# Editing a nanobody against a carboxypeptidase regulatory-like domain-containing protein

The target is a carboxypeptidase regulatory-like domain-containing protein from a Deltaproteobacteria bacterium: MSFARLLAPLALLSAFTACFEKEVGCDDYAAASVQLALVNEAGDPVSGASVIATTEDGDIVCEDWDSSGVYTCGYEVSGLFVITIEAEGYDPLELELEVGLTDDECHVETVQATVVLIAPAP

The starting nanobody, numbered sequentially rather than by an antibody scheme: QVQLQESGGGLVQAGGSLRLSCAASGRTSSINHMAWFRQTPGKEREFVAAISLEGYVTLYADSVKGRLTISRGNAKNTVSLQMNVLKPDDTAVYYCAAQSTINRKYADYWGQGTQVTVSS

The predicted pose of the binder on its target:
Amino acid sequence: MSFARLLAPLALLSAFTACFEKEVGCDDYAAASVQLALVNEAGDPVSGASVIATTEDGDIVCEDWDSSGVYTCGYEVSGLFVITIEAEGYDPLELELEVGLTDDECHVETVQATVVLIAPAP
Amino acid sequence: QVQLQESGGGLVQAGGSLRLSCAASGRTSSINHMAWFRQTPGKEREFVAAISLEGYVTLYADSVKGRLTISRGNAKNTVSLQMNVLKPDDTAVYYCAAQSTINRKYADYWGQGTQVTVSS
């Protein structure tokens, strides 16, 4: 994929057009595929959970790097995600979501979701 | 087959509120999520919000966070969209959708849509 220049005057390009030219290329930013905010029933963030996303390309460990309760599952991976969430003191949960691409197909459209974890009954 | 019926659309002044509702009927065992999309003339249908049928997983488009709230309805297989602080830009046909998998572009089933018009 070529990174095209802007629509500068192509007066030097003769009557032959467009067969070879590539336009604006993708930027090099990497978009997160999925971000999950895990909260309990009181709305408090839940850190320390095991969050695993299974995709066609394999399993991804979703990371909560700053212990904020927000888990990031991969970068620029599209398609079906089956995500399993296990956290001490809460019922396990599984969800499925589809990650698509932006209109120009340069990046995934990040899926951001909030998940409420439920403590088991006594 | 799943049938979706929206209700609650109408005309409202900017800054006002509306509550949309949608009920799913038919062979609903194959759906796990319900969602709202909207479309203005000349534009592609855009995702608004989705919720799992158990009510524990929600997601929103950035353009509506804090103003629109999706929730489960009182009856089985129903959802609502509470729309607050409405802007003229929220004017659109709002579609209820049913999904087996959360998807921000497509759904397995669609309602016929309900018009929301926000006057300035």

Every structure here, and every gain, loss or tie in binding, is computed rather than measured.

## H33->R/Y56->V/L59->Y/K105->M

The starting nanobody is the first template, the design each mutant is built on and compared with. Its H33 grazes target E96, Y56 rests against target V116 and I118, and L59 touches target A113. Binder K105 forms a salt bridge with target D103 and a hydrogen bond to the backbone of target L101.

Our model estimates that these edits together sharply diminish binding. The mutant cannot be placed reliably on the target, and no single edit can be blamed.

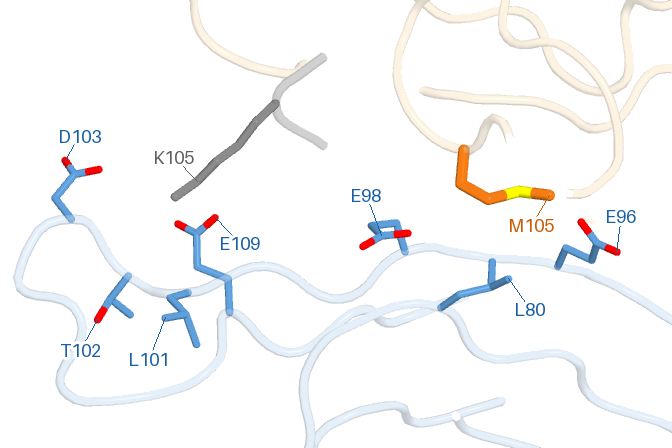
K105->M overlaid on the template's pose near target L101, D103 and E109, with the old side chain gray, the new one orange and target residues blue. The close-ups each come from a single predicted structure, whose polar contacts are dashed; the text goes by what most predictions agree on, which may be fewer bonds.

## I31->V

This edit trims a methyl group from binder I31, a CDR1 residue with no lasting target contact.

Once it is made, the predicted interaction is about as strong as before, and the template stays. V31 also makes no steady contact. Elsewhere, binder T101 and I102 lose their hydrogen bonds to target E96, and binder R104 loses its bond to target T110, suggesting that these bonds contribute little.

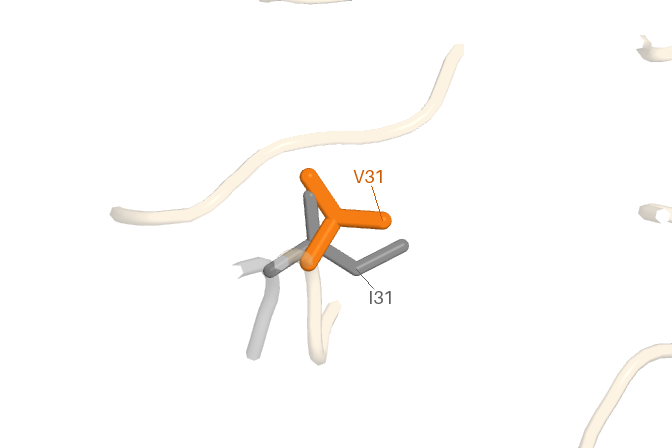
I31->V, with no target residue close enough to draw.

## I102->V

The same trim now falls in CDR3, where binder I102 lies against target L97 and forms backbone hydrogen bonds with target E96 and E98.

The predicted change in binding is a decrease. V102 keeps the L97 contact and the E98 bond, but its E96 bond goes, as does the bond from binder R104 to target T110. Those also vanish harmlessly with I31->V, so reduced hydrophobic surface is the likelier cause.

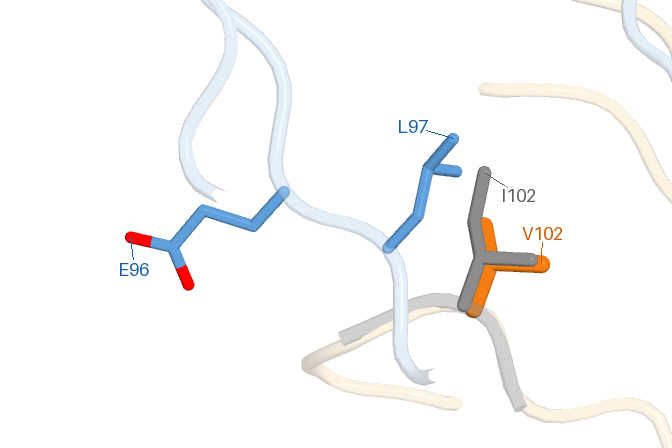
I102->V beside target E96 and L97.

## L59->R/T101->V

Binder L59, in CDR2, touches target A113. Binder T101, in CDR3, hydrogen-bonds to target E96 and leans on both E96 and L97. This mutant adds a charge at the first site and removes a hydroxyl at the second.

Its predicted affinity trails the template's by a wide margin, and no dependable complex emerges. Arginine may be poorly suited to the nonpolar surface around target A113, though this mutant alone cannot separate the edits.

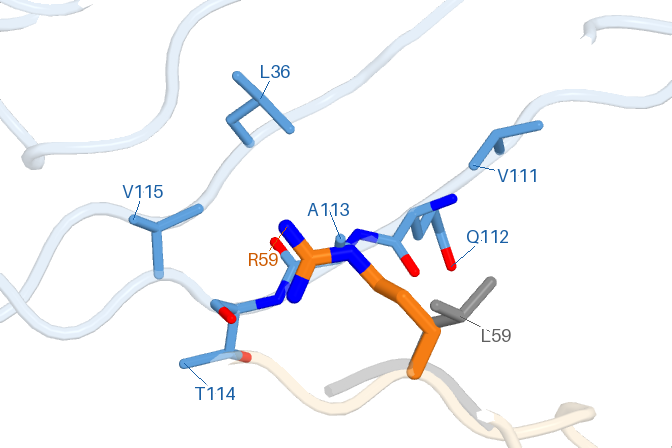
L59->R overlaid on the template's pose near target V111, Q112, A113 and V115.

## I102->R

Here a long, charged arginine replaces binder I102, the hydrophobic partner of target L97.

Adding this edit is expected to make binding much weaker. The model finds no convincing arrangement for the pair. A plausible reason is that arginine must shed water to sit against leucine, which offers no charge or side-chain hydrogen bond in return.

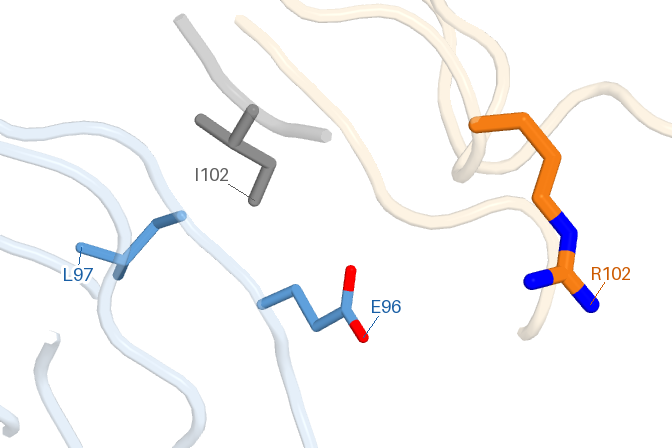
I102->R overlaid on the template's pose beside target E96 and L97.

## R104->F

Binder R104, in CDR3, donates a hydrogen bond to the backbone of target T110. The edit swaps its charged side chain for an aromatic ring.

Our model estimates that R104->F greatly reduces binding, leaving no trustworthy pose. The T110 bond alone is an unlikely explanation, since I31->V does without it. Losing a positive charge near target E109, on an acidic protein, may matter more.

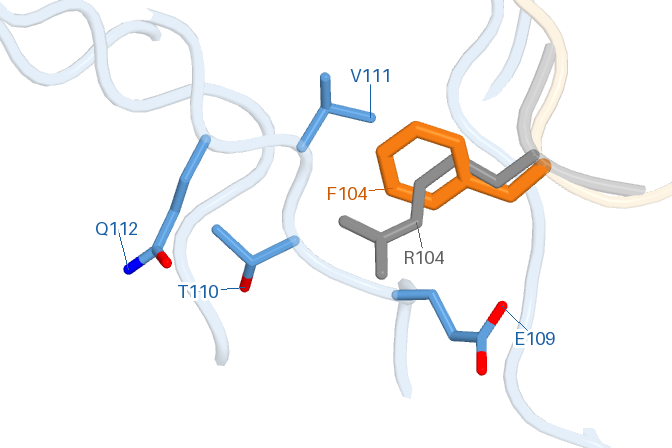
R104->F overlaid on the template's pose near target E109, T110, V111 and Q112.

## I102->Q

Glutamine, polar but uncharged, takes the place of binder I102 against target L97.

With this edit, the predicted interaction is badly undermined and the binder's placement becomes uncertain. Together with the valine and arginine results, this suggests that the position needs a substantial hydrophobic side chain, and that being neutral is not enough.

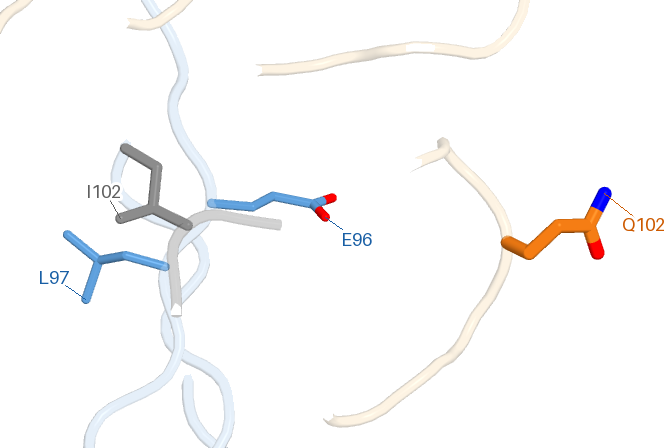
I102->Q overlaid on the template's pose beside target E96 and L97.

## V57->N

Binder V57, in CDR2, nestles against target L95 and V115. Its neighbors Y56 and T58 pair their backbones with target V116 and T114. The edit introduces an amide of similar size.

The computed effect on binding is a large decrease, with no reliable complex to inspect. Asparagine probably suits the hydrophobic patch poorly, and it is less inclined than valine to hold the extended shape that strand pairing needs.

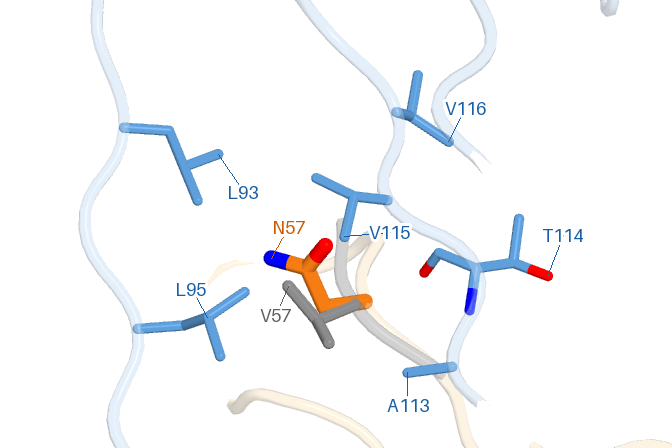
V57->N overlaid on the template's pose near target L93, L95 and V115.

## T101->V

This time binder T101 changes alone. A methyl group replaces its hydroxyl, at a site that hydrogen-bonds to target E96 and touches E96 and L97.

The predicted affinity exceeds the template's, so this mutant becomes the new template. V101 gives up the hydrogen bond but touches target L80 and E98 as well as E96 and L97. Binder R104 loses its bond to target T110. Broader nonpolar contact seems to outweigh these losses, and the result points to L59->R as the harmful half of the earlier pair.

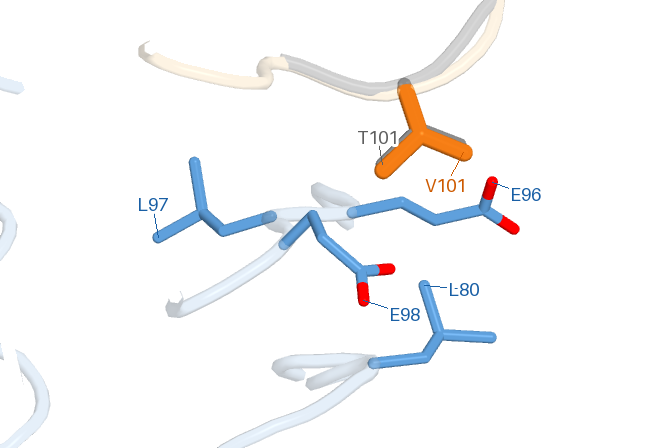
T101->V among target L80, E96, L97 and E98.

## T58->S/L59->W

In the new template, binder T58 pairs its backbone with target T114, and binder L59 rests against target Q112 and A113. This mutant shrinks the first side chain and enlarges the second.

These edits are expected to make binding far weaker, and the model cannot settle on a pose. Tryptophan may crowd the paired strands, or serine may loosen them, since it favors strand geometry less than threonine does.

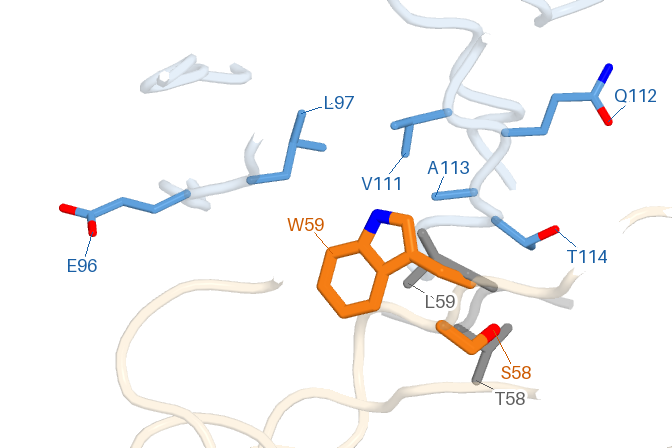
T58->S/L59->W near target L97, V111, Q112, A113 and T114.

## Y56->M/L59->F

Binder Y56 now lies against target L93 and I118, with a backbone bond to target V116. Binder L59 touches target Q112 and A113.

Our model estimates that this pair of edits strongly diminishes binding. M56 keeps the backbone bond and I118 but loses L93. F59 touches target L97, V111 and A113, while binder V101 loses contact with target E98. Reaching new hydrophobic partners evidently guarantees nothing, though either edit could be responsible.

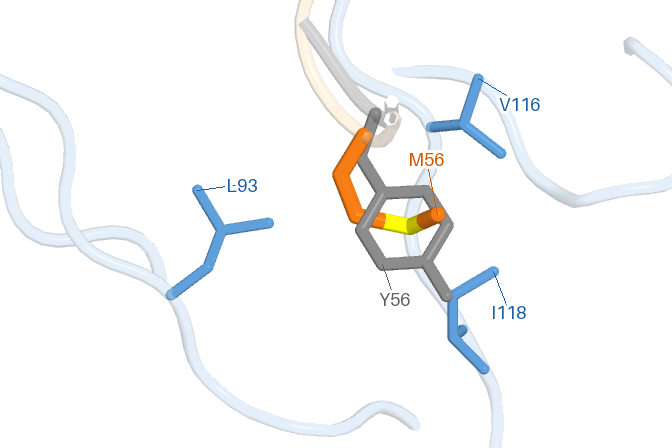
Y56->M beside target L93, V116 and I118.

## I102->F/K105->R

Both edits fall in CDR3. Binder I102 touches target L97 and pairs its backbone with target E98, while binder K105 forms a salt bridge with target D103.

Once they are made, the modelled interaction is strengthened, and both join the template. F102 keeps the old contacts and reaches target V111, while R105 bridges to target E109 as well as D103. Binder V101 loses its contact with target E98. A larger hydrophobic face and arginine's broader charged group could each help, but their shares are unknown.

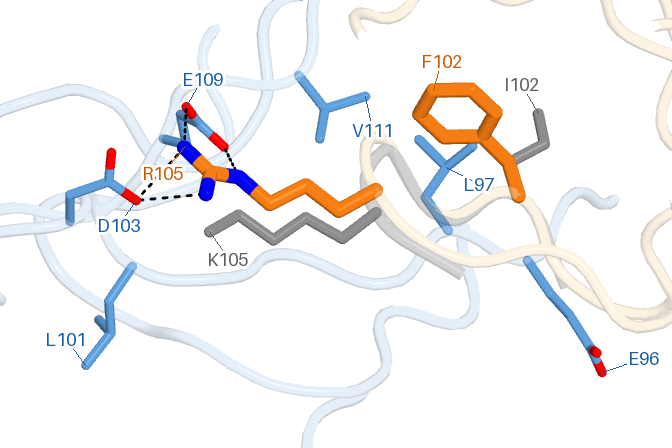
I102->F/K105->R with target L97, V111, D103 and E109.

## Y56->L

Leucine replaces binder Y56, which sits against target L93 and I118 and bonds to the backbone of target V116.

The computed affinity surpasses the template's, and the edit is carried forward. L56 retains all those contacts and also nestles against V116. Its compact, branched shape probably fits this aliphatic patch more closely than a flat ring does.

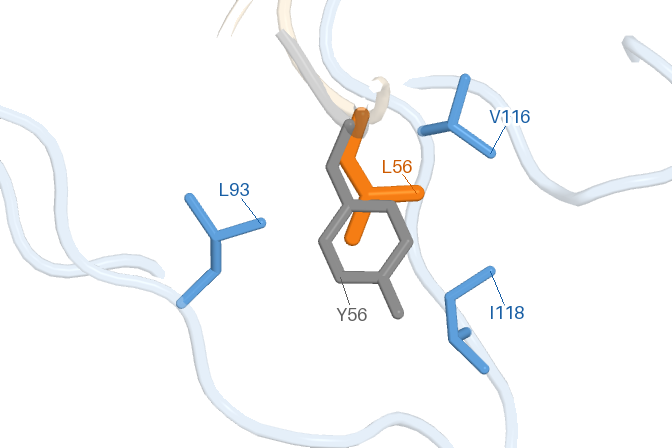
Y56->L beside target L93, V116 and I118.

## E54->A

Binder E54 sits in CDR2 without any persistent target contact. Alanine removes its negative charge and most of its side chain.

The predicted change in binding is a steep drop. A54 makes no steady contact either, and binder R104 stops resting against target E109. The contacts do not explain a loss this large, though an indirect effect on loop shape is possible.

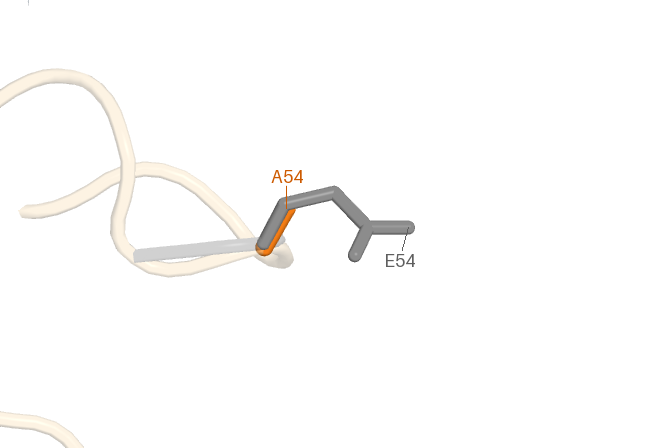
E54->A, with no target residue close enough to draw.

## L56->F

This edit puts a ring back at binder position 56, where leucine touches target L93, V116 and I118 and pairs with the V116 backbone.

According to the model, adding it should make binding much weaker. The nanobody adopts a different pose, with the F56 backbone bonded to target E98 instead. Phenylalanine may fit the original patch poorly, but tyrosine sits there in earlier templates, so ring size alone cannot explain the move.

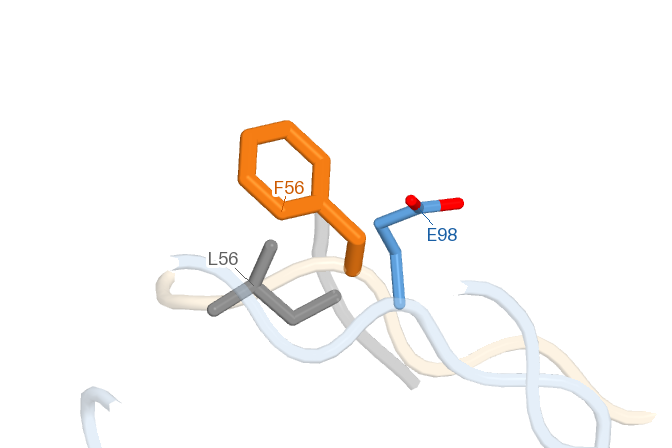
L56->F near target E98, with the template binder overlaid on the mutant's pose.

## S29->F

Binder S29, a small CDR1 residue with no steady target contact, becomes a bulky aromatic.

Our model estimates that S29->F leaves binding about unchanged, and it is not kept. F29 finds no lasting partner. Binder R105 gains a hydrogen bond to the backbone of target L101, while binder V57 and F102 lose touch with target L95 and V111, respectively. These shifts may be minor or may cancel out.

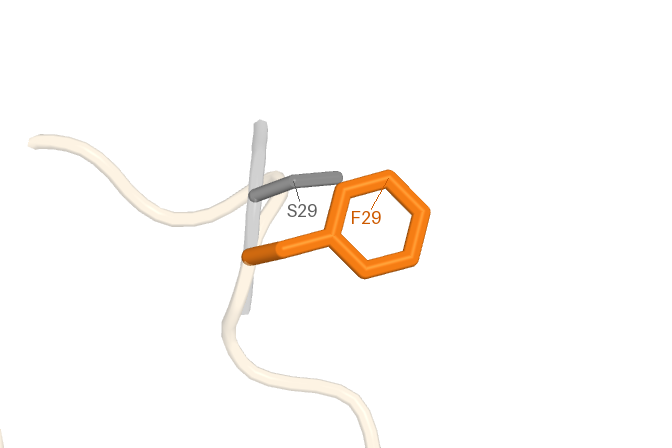
S29->F, with no target residue close enough to draw.

## M34->L

Binder M34, also in CDR1, has no regular contact with the target. The edit exchanges one hydrophobic side chain for another.

With leucine in place, the predicted interaction is roughly preserved, and the template keeps methionine. L34 does not engage the target either, which probably explains the tie.

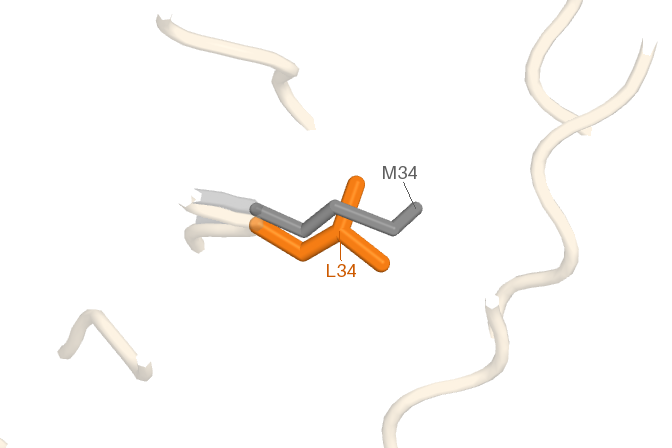
M34->L, with no target residue close enough to draw.

## I31->V/L59->I/N103->R/Y106->T

Binder I31 and Y106 make no steady target contacts. Binder L59 touches target Q112 and A113, and binder N103, in CDR3, lies against target E98.

The predicted affinity of this mutant exceeds the template's, and all four edits are kept. R103 adds a salt bridge to its contact with target E98, and binder R104 regains its bond to the backbone of target T110. I59 touches only target A113, while V31 and T106 remain unengaged. The new charge pair is an appealing explanation, but no mutant isolates it.

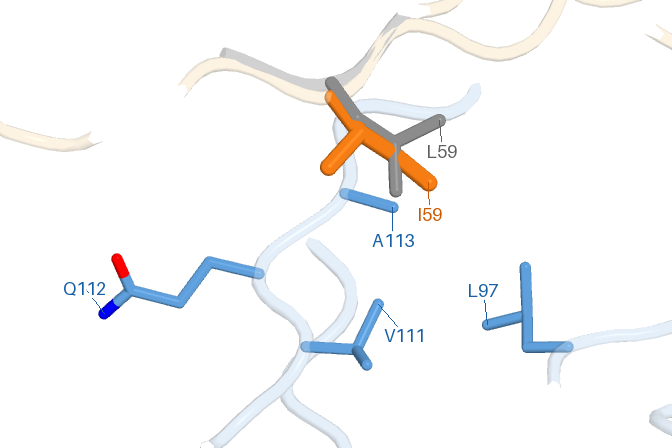
L59->I near target L97, V111, Q112 and A113.

## The best design

The best design carries I31->V/Y56->L/L59->I/T101->V/I102->F/N103->R/K105->R/Y106->T. It is predicted to bind far better than the starting nanobody, and its interface is modelled with confidence.

Its sequence is: QVQLQESGGGLVQAGGSLRLSCAASGRTSSVNHMAWFRQTPGKEREFVAAISLEGLVTIYADSVKGRLTISRGNAKNTVSLQMNVLKPDDTAVYYCAAQSVFRRRTADYWGQGTQVTVSS

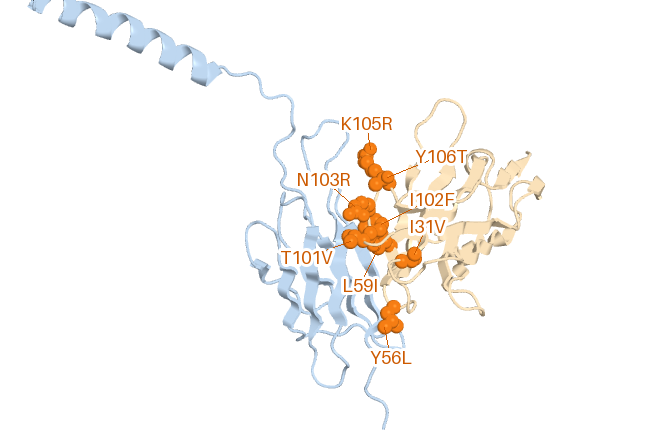
The whole final complex, with the target pale blue, the binder pale orange and side chains that differ from the start as orange spheres.

## What this target wants from a binder

The predictions favor a binder that pairs its backbone with the target's strands and covers the neighboring hydrophobic side chains. In CDR2, binder positions 56 and 58 bond to target V116 and T114, supported by a hydrogen bond from framework K65 to target Q112. The favored side chains are aliphatic: leucine at 56, valine at 57, and leucine or isoleucine at 59.

In CDR3, the predictions favor valine at binder position 101 and a sizable hydrophobic residue at 102, both against target L97. Arginines at binder positions 103, 104 and 105 then meet the target's acidic E98, E109 and D103. The gains involving F102, R103 and R105 come only from combined edits.

The predictions argue against polar side chains at binder positions 57 and 102, shrinking 102 to valine, and phenylalanine at 56 or 104. Every mutant with an aromatic residue or arginine at 59 also fares badly, although each carries other edits. Finally, they favor keeping binder E54, even though it makes no steady contact with the target.